The surface this nanobody covers on Prp, a ribosomal processing cysteine protease from Eubacteriales, is built mostly of beta strands, with hydrophobic side chains set among charged and polar ones. All three of the binder's CDR loops reach it, as does part of the framework. Nothing here is measured: every structure and outcome is a prediction.

Target sequence: MIIVEIYRNKMNDIEKFVIRGHSGYARAGSDIVCAAVSSVSQAAVLGLTEVLGLKIGLKIEEDSGFKGSGPYLECILPSDLDSNFREKANILLQTMFLTIKSIEEQYSEYVQILEQEV

Starting binder: QVQLVESGGGLVQAGGSLRLSCAASGFTNPINFGYWYRQAPGKEREWVAAITFSSGSTRYADSVKGRFTISRDNAKNTVYLQMNSLKPEDTAVYYCNVVVAVSRLGYDDYWGQGTQVTVSA

The predicted pose of the binder on its target:
Amino acid sequence: MIIVEIYRNKMNDIEKFVIRGHSGYARAGSDIVCAAVSSVSQAAVLGLTEVLGLKIGLKIEEDSGFKGSGPYLECILPSDLDSNFREKANILLQTMFLTIKSIEEQYSEYVQILEQEV
Amino acid sequence: QVQLVESGGGLVQAGGSLRLSCAASGFTNPINFGYWYRQAPGKEREWVAAITFSSGSTRYADSVKGRFTISRDNAKNTVYLQMNSLKPEDTAVYYCNVVVAVSRLGYDDYWGQGTQVTVSA
């Protein structure tokens, strides 16, 4: 199971996301569900860092500290982000979310999204 | 210090029910997400259920849908798993996992010690 944790503010903007676990769809290297979620999330990270030039809070681990849990990715937007950059960052993050949501709808046995207000 | 204490495990016959509890103490901030995982002998740990504490929104693994119910008590910082229509395949150690905010966007991830559930034929 891939767990996607989305943290939204009162304006419904995404400020943080966490992606953890293995889909369990197939073996590594043949897991199209794992590959799809990884590609979309890495594209969002690159958009934030390389296109927008933001200094994000980024944590990537191959082992999240529990047996059989799999990889871990955490992304946090800067706390002092002005409204212009926040809007641009959220175009990237909302696009990522909608794409993962579409994957969840087709592969709900392997991907689940949880959302928390902050 | 934050502590998670799981309880409610035991031996039960197939078709029976158990209610697991996971009480969290030592938190200064509310729980964001609660999870149950399980691990059968010789198998990898698998996700069972999730709950968002703020909304009460729930998610389930297909293998337990319609039989298991995750719930929470915000006031008690407690996560529950009601397990009905238990099968021998549900035999495992059940682990509570919680995500707790330590700042506005910072978090800590805590695991319980696990509680054994054994379902006899």

Numbering runs sequentially along each chain rather than following an antibody scheme. At the outset, binder Phe33, Tyr35 and Ala50 surround target Leu114, while CDR3 reaches target Glu15, Lys16 and Arg20. Each round alters the working design, the best binder so far, and is judged against it.

## Round 1: Tyr107Phe

Would Tyr107Phe be preferred over the starting binder? No, neither is predicted to bind better. Removing the hydroxyl costs hydrogen bonds and packing with target Tyr72 and Glu74, leaving the ring against Lys16. Those contacts apparently add little, and the starting binder stays.

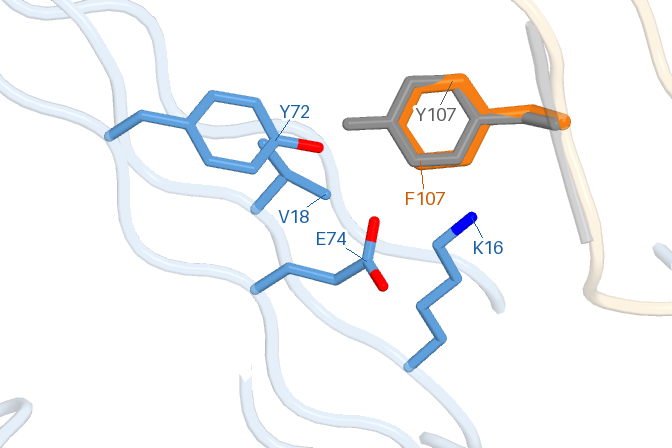
Tyr107Phe, with the old side chain gray, the new one orange, and target Lys16, Tyr72 and Glu74 blue. Throughout, dashed lines are the polar contacts of just the one model drawn; the description keeps to bonds found in a majority of the models.

## Round 2: Thr52Arg

Is Thr52Arg an upgrade? No, it is a large predicted downgrade. This CDR2 threonine only grazes target Leu114, Glu115 and Gln116. With arginine, the binder cannot be placed reliably, perhaps because the long side chain lacks room.

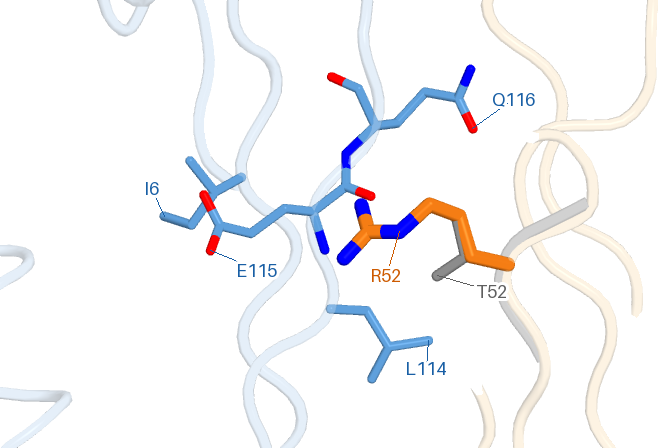
Thr52Arg laid onto the earlier pose, near target Leu114, Glu115 and Gln116.

## Round 3: Arg59Gly

What's the verdict on Arg59Gly? Unfavorable: weaker predicted binding. In CDR2, arginine forms a salt bridge with target Glu104, rests against and hydrogen-bonds to Gln112, and bonds to the Ile113 backbone. Glycine merely brushes Gln112, which probably explains the decline.

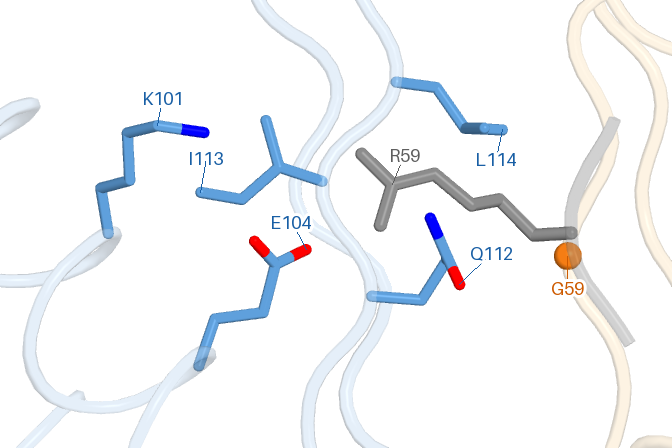
Arg59Gly with target Glu104, Gln112 and Ile113.

## Round 4: Arg59Thr

Could Arg59Thr weaken the interaction? Yes, it is predicted to. Threonine keeps both interactions with target Gln112, and binder Tyr35 gains a hydrogen bond to target Arg20. But the links to target Glu104 and Ile113 go, suggesting that arginine's reach and charge matter.

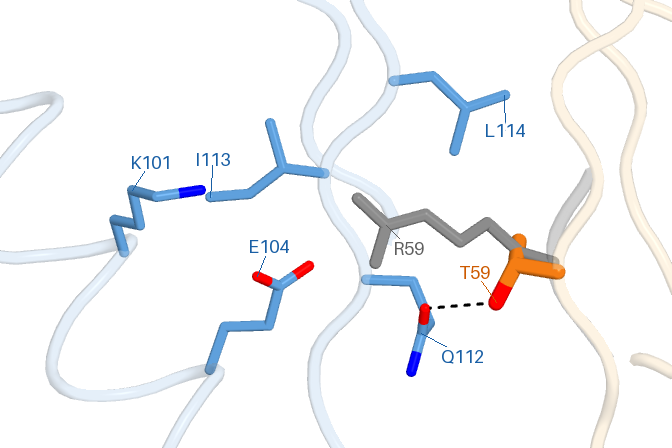
Arg59Thr with target Glu104, Gln112 and Ile113.

## Round 5: Ala50Ile

Would Ala50Ile engage the target better? No, the working design is predicted to bind far better. This CDR2 alanine sits against target Leu114, and the variant has no dependable bound arrangement. The space may fit a methyl group and little more.

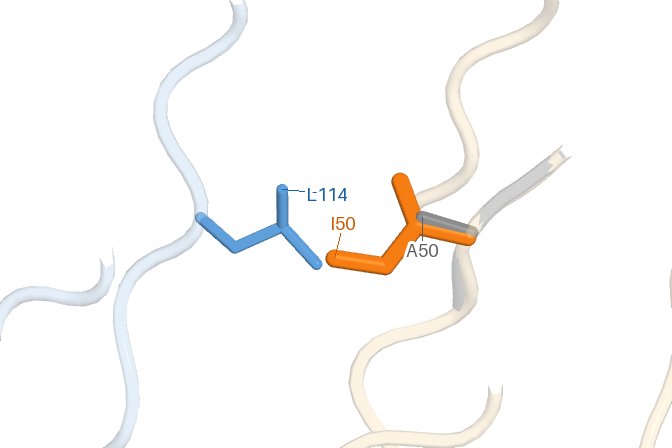
Ala50Ile laid onto the earlier pose, beside target Leu114.

## Round 6: Thr52Val/Asn97Ser

Is Thr52Val/Asn97Ser an upgrade? No, more of a predicted sidegrade. Valine settles against target Leu114, while the shorter serine in CDR3 loses the hydrogen bond to target Arg20. Binder Arg45 also picks up target Lys67. Gains and losses may cancel, or each may be minor; neither substitution is kept.

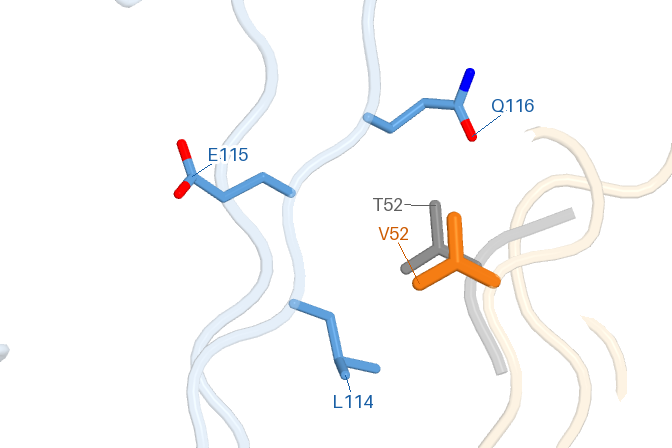
Thr52Val with target Leu114, Glu115 and Gln116.

## Round 7: Asn97Gln

What's the verdict on Asn97Gln? Indifferent: no real change in predicted binding. The longer amide still hydrogen-bonds to target Arg20. Binder Asp109 loses its salt bridge to that arginine, with no evident net cost.

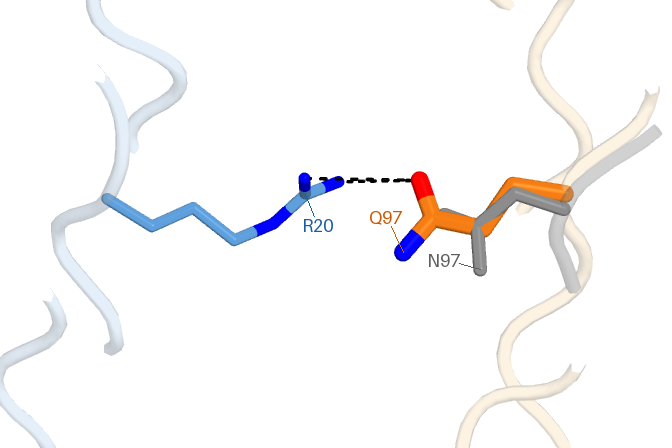
Asn97Gln beside target Arg20.

## Round 8: Val99Lys

Could Val99Lys weaken the interaction? Unlikely; predicted binding stays similar. This CDR3 valine hardly reaches the target. Lysine forms a salt bridge with target Glu5 but also approaches the positive Arg20, so repulsion may offset the attraction.

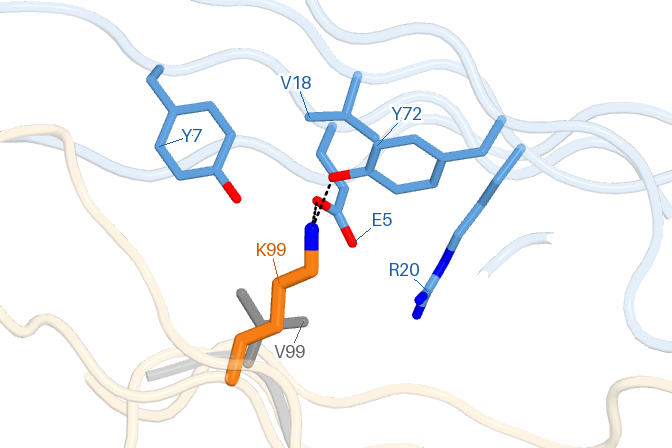
Val99Lys with target Glu5, Tyr7 and Arg20.

## Round 9: Arg59Leu

Would Arg59Leu be preferred over the working design? No, it is predicted to bind far worse, and no reliable complex emerges. Leucine cannot supply arginine's polar bonds to target Glu104, Gln112 and Ile113. Glycine cannot either, so leucine's branched, greasy bulk may carry an extra penalty.

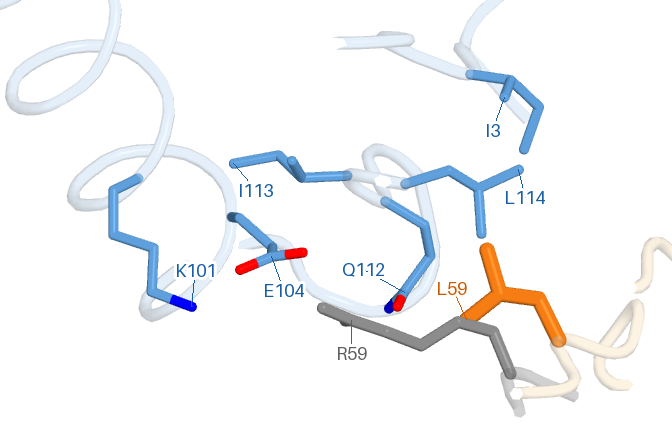
Arg59Leu with target Glu104, Gln112 and Ile113.

## Round 10: Ile51Thr

Is Ile51Thr an upgrade? No, a predicted downgrade. Either CDR2 side chain only skims target Leu114, and binder Tyr107 shifts its packing from target Tyr72 to Tyr7. These contacts offer no clear explanation. The working design is still the starting binder.

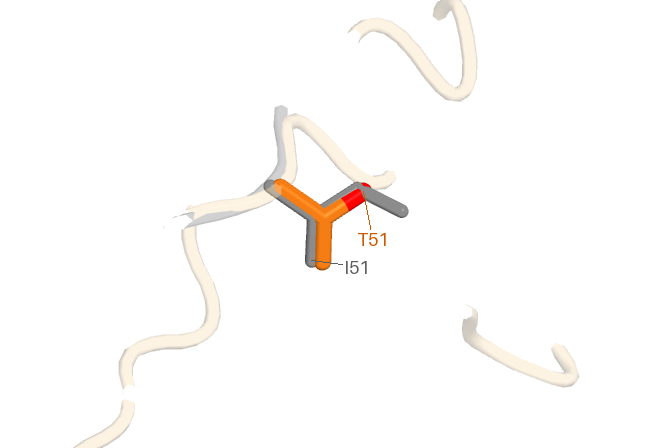
Ile51Thr, with no target residue close enough to draw.

## Round 11: Leu105Tyr/Tyr107Thr

What's the verdict on Leu105Tyr/Tyr107Thr? Favorable: stronger predicted binding, and both CDR3 substitutions join the working design. Leucine contacts target Glu15, Lys16, Ile76 and Val118, whereas its replacement keeps only Ile76. Threonine gives up target Tyr72 and Glu74 and hydrogen-bonds to Lys16. Elsewhere, binder Thr52 meets target Gln116, and binder Asp109 loses its salt bridge. The loop may sit more comfortably, but neither substitution can be credited alone.

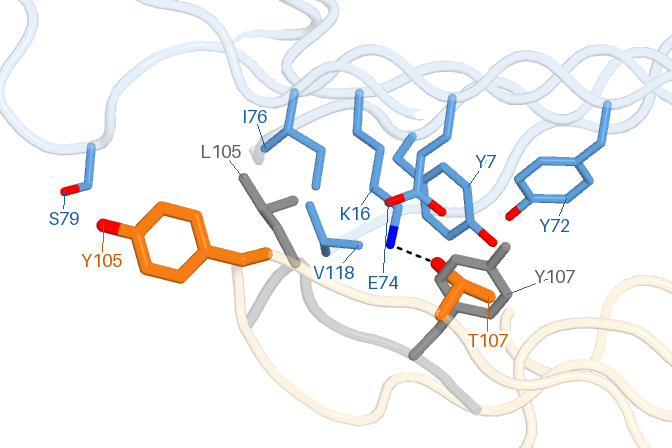
Leu105Tyr/Tyr107Thr with target Lys16, Tyr72, Glu74 and Ile76.

## Round 12: Phe33Tyr/Gly106Glu

Could Phe33Tyr/Gly106Glu weaken the interaction? Yes, weaker binding is expected. In CDR1, tyrosine preserves the ring's packing and adds hydrogen bonds to the target backbone at Ile6 and Gln116. In CDR3, glutamate loses glycine's backbone bond to target Lys16. Either substitution could be responsible, and both are dropped.

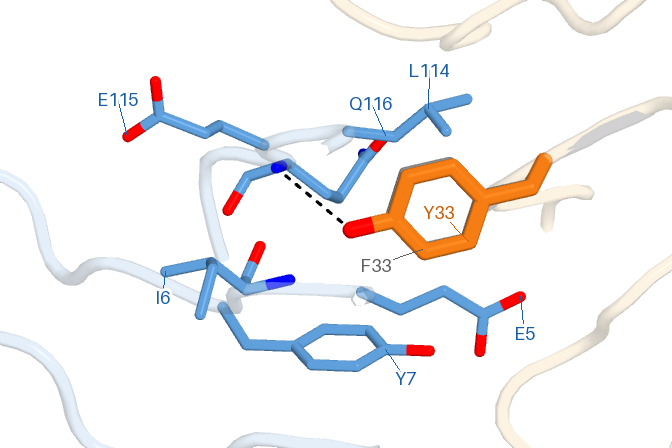
Phe33Tyr with target Ile6, Tyr7, Leu114 and Gln116.

## Round 13: Thr107Phe

Would Thr107Phe engage the target better? No, the working design is predicted to bind far better. Phenylalanine trades the hydrogen bond to target Lys16 for packing against Tyr72 and Glu74, and binder Asp109 regains its salt bridge. Since phenylalanine and tyrosine tie in round 1, a small polar residue seems to suit this spot better than either ring, at least alongside binder Tyr105.

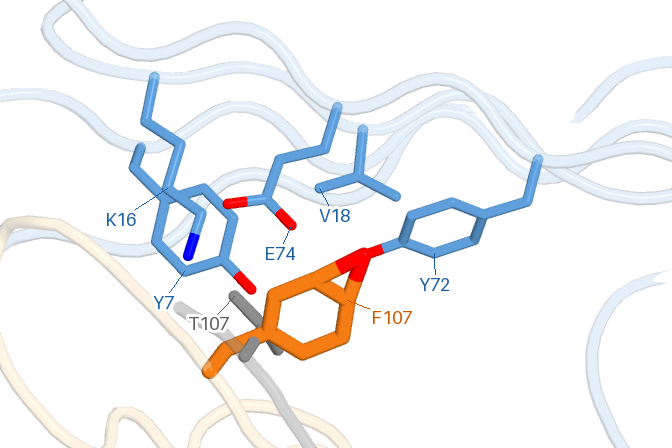
Thr107Phe with target Lys16, Tyr72 and Glu74.

## Round 14: Gly106Ile

Is Gly106Ile an upgrade? Yes, a predicted upgrade, and it is carried forward. Isoleucine loses glycine's backbone bond to target Lys16 and makes little contact itself. However, binder Tyr105 now bonds to that lysine through its backbone and leans on target Glu15, while binder Thr107 meets target Tyr7. Binder Arg104 lets go of target Leu77 and Ser79. The benefit plausibly comes from reshaping CDR3.

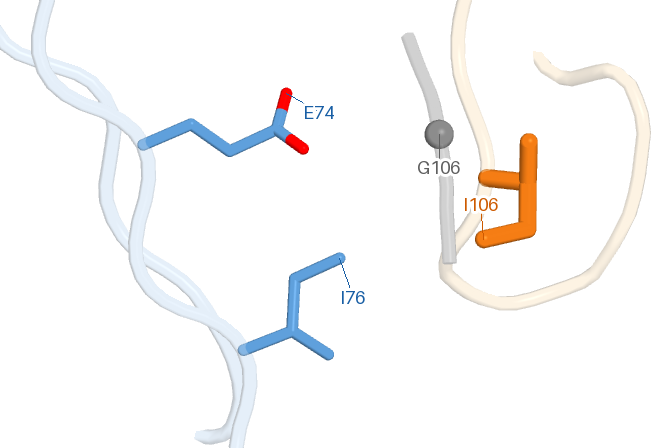
Gly106Ile with target Glu74 and Ile76.

## Round 15: Tyr35Trp

What's the verdict on Tyr35Trp? Unfavorable: much weaker predicted binding, with no trustworthy placement on the target. This CDR1 tyrosine lies against target Ile3 and Leu114 and hydrogen-bonds to Glu5. Tryptophan lacks the hydroxyl and is probably too large.

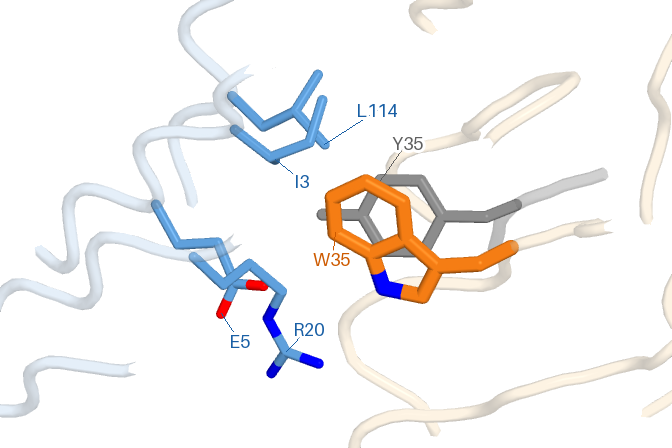
Tyr35Trp with target Ile3, Glu5, Arg20 and Leu114.

## Round 16: Ser103Ala

Could Ser103Ala weaken the interaction? Unlikely; it is predicted to strengthen it, and alanine is kept. Neither residue makes lasting target contact from this CDR3 position. Yet binder Tyr105 gains packing against target Tyr7 and Lys16, and binder Asn32 hydrogen-bonds to target Gln116, suggesting an indirect effect through loop shape.

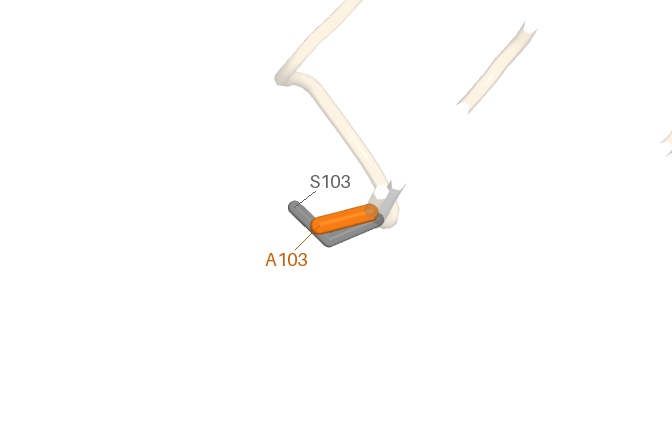
Ser103Ala, with no target residue close enough to draw.

## Round 17: Tyr35Val/Tyr105Pro

Would Tyr35Val/Tyr105Pro be preferred over the working design? No, predicted binding is far worse, and the complex becomes uncertain. Both rings and their broad packing surfaces disappear. Valine cannot hydrogen-bond to target Glu5, and proline may distort the backbone that bonds to target Lys16. Their shares of the damage cannot be separated.

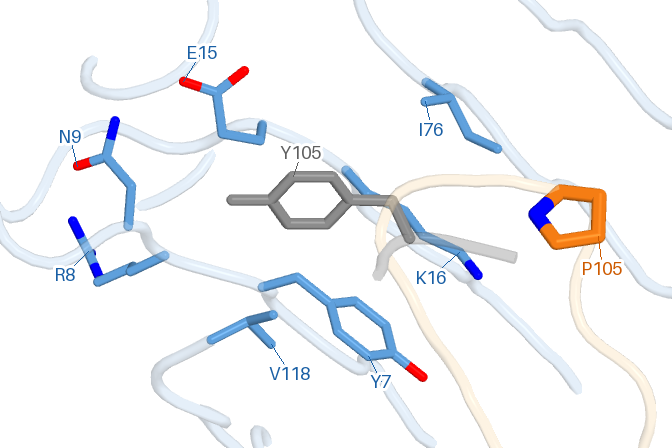
Tyr105Pro laid onto the earlier pose, near target Tyr7, Glu15, Lys16 and Val118.

## Round 18: Arg104Pro

Is Arg104Pro an upgrade? No, a predicted sidegrade, so arginine stays. It rests on target Val118 and bonds to its backbone, whereas proline scarcely reaches it. Binder Arg59 also loses its bond to target Ile113. This CDR3 position appears fairly tolerant.

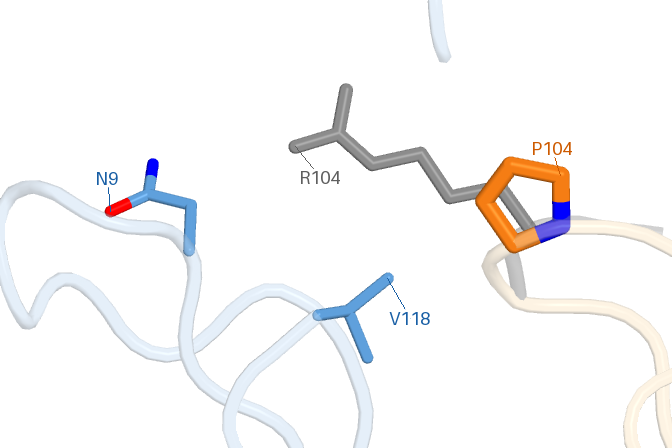
Arg104Pro with target Asn9 and Val118.

## What this target wants

The best design carries Ser103Ala/Leu105Tyr/Gly106Ile/Tyr107Thr, all in CDR3. It is predicted to bind far better than the starting binder, with a confidently modelled interface.

Final binder: QVQLVESGGGLVQAGGSLRLSCAASGFTNPINFGYWYRQAPGKEREWVAAITFSSGSTRYADSVKGRFTISRDNAKNTVYLQMNSLKPEDTAVYYCNVVVAVARYITDDYWGQGTQVTVSA

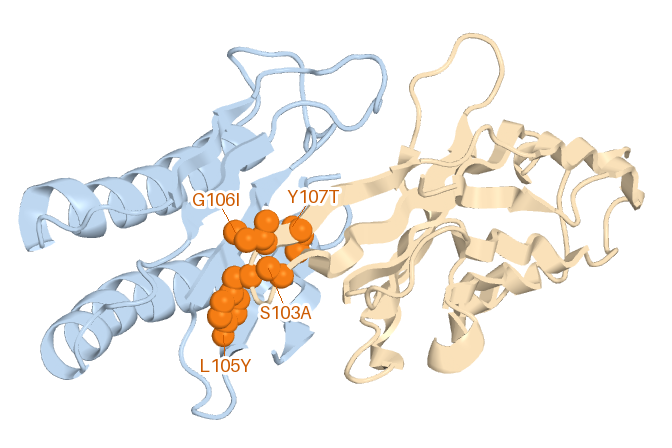
The final complex, with the target pale blue, the binder pale orange and the substituted side chains as orange spheres.

The predictions favor a close-fitting core around target Leu114: an aromatic ring at binder position 33, a small alanine at 50, and a tyrosine at 35 that also bonds to target Glu5. Nearby, binder Trp47, never varied, covers target Met1, Ile3 and Gln112. Binder position 59 prefers arginine to every alternative tried; in the final model it contacts target Gln112 and the Ile113 backbone, though its initial salt bridge is absent.

In CDR3, they favor Tyr105 with a small, polar Thr107, both engaging target Tyr7 and Lys16. Binder Ala103 and Ile106 seem to help indirectly, while the changes tried at 97, 99 and 104 make little difference.

The predictions argue against extra bulk at binder positions 35 and 50, arginine at 52, threonine at 51, and returning a ring to 107 in the remodelled loop. Added hydrogen bonds or salt bridges alone are a poor guide: on this surface, the predicted gains come from keeping the core intact and adjusting how CDR3 lies.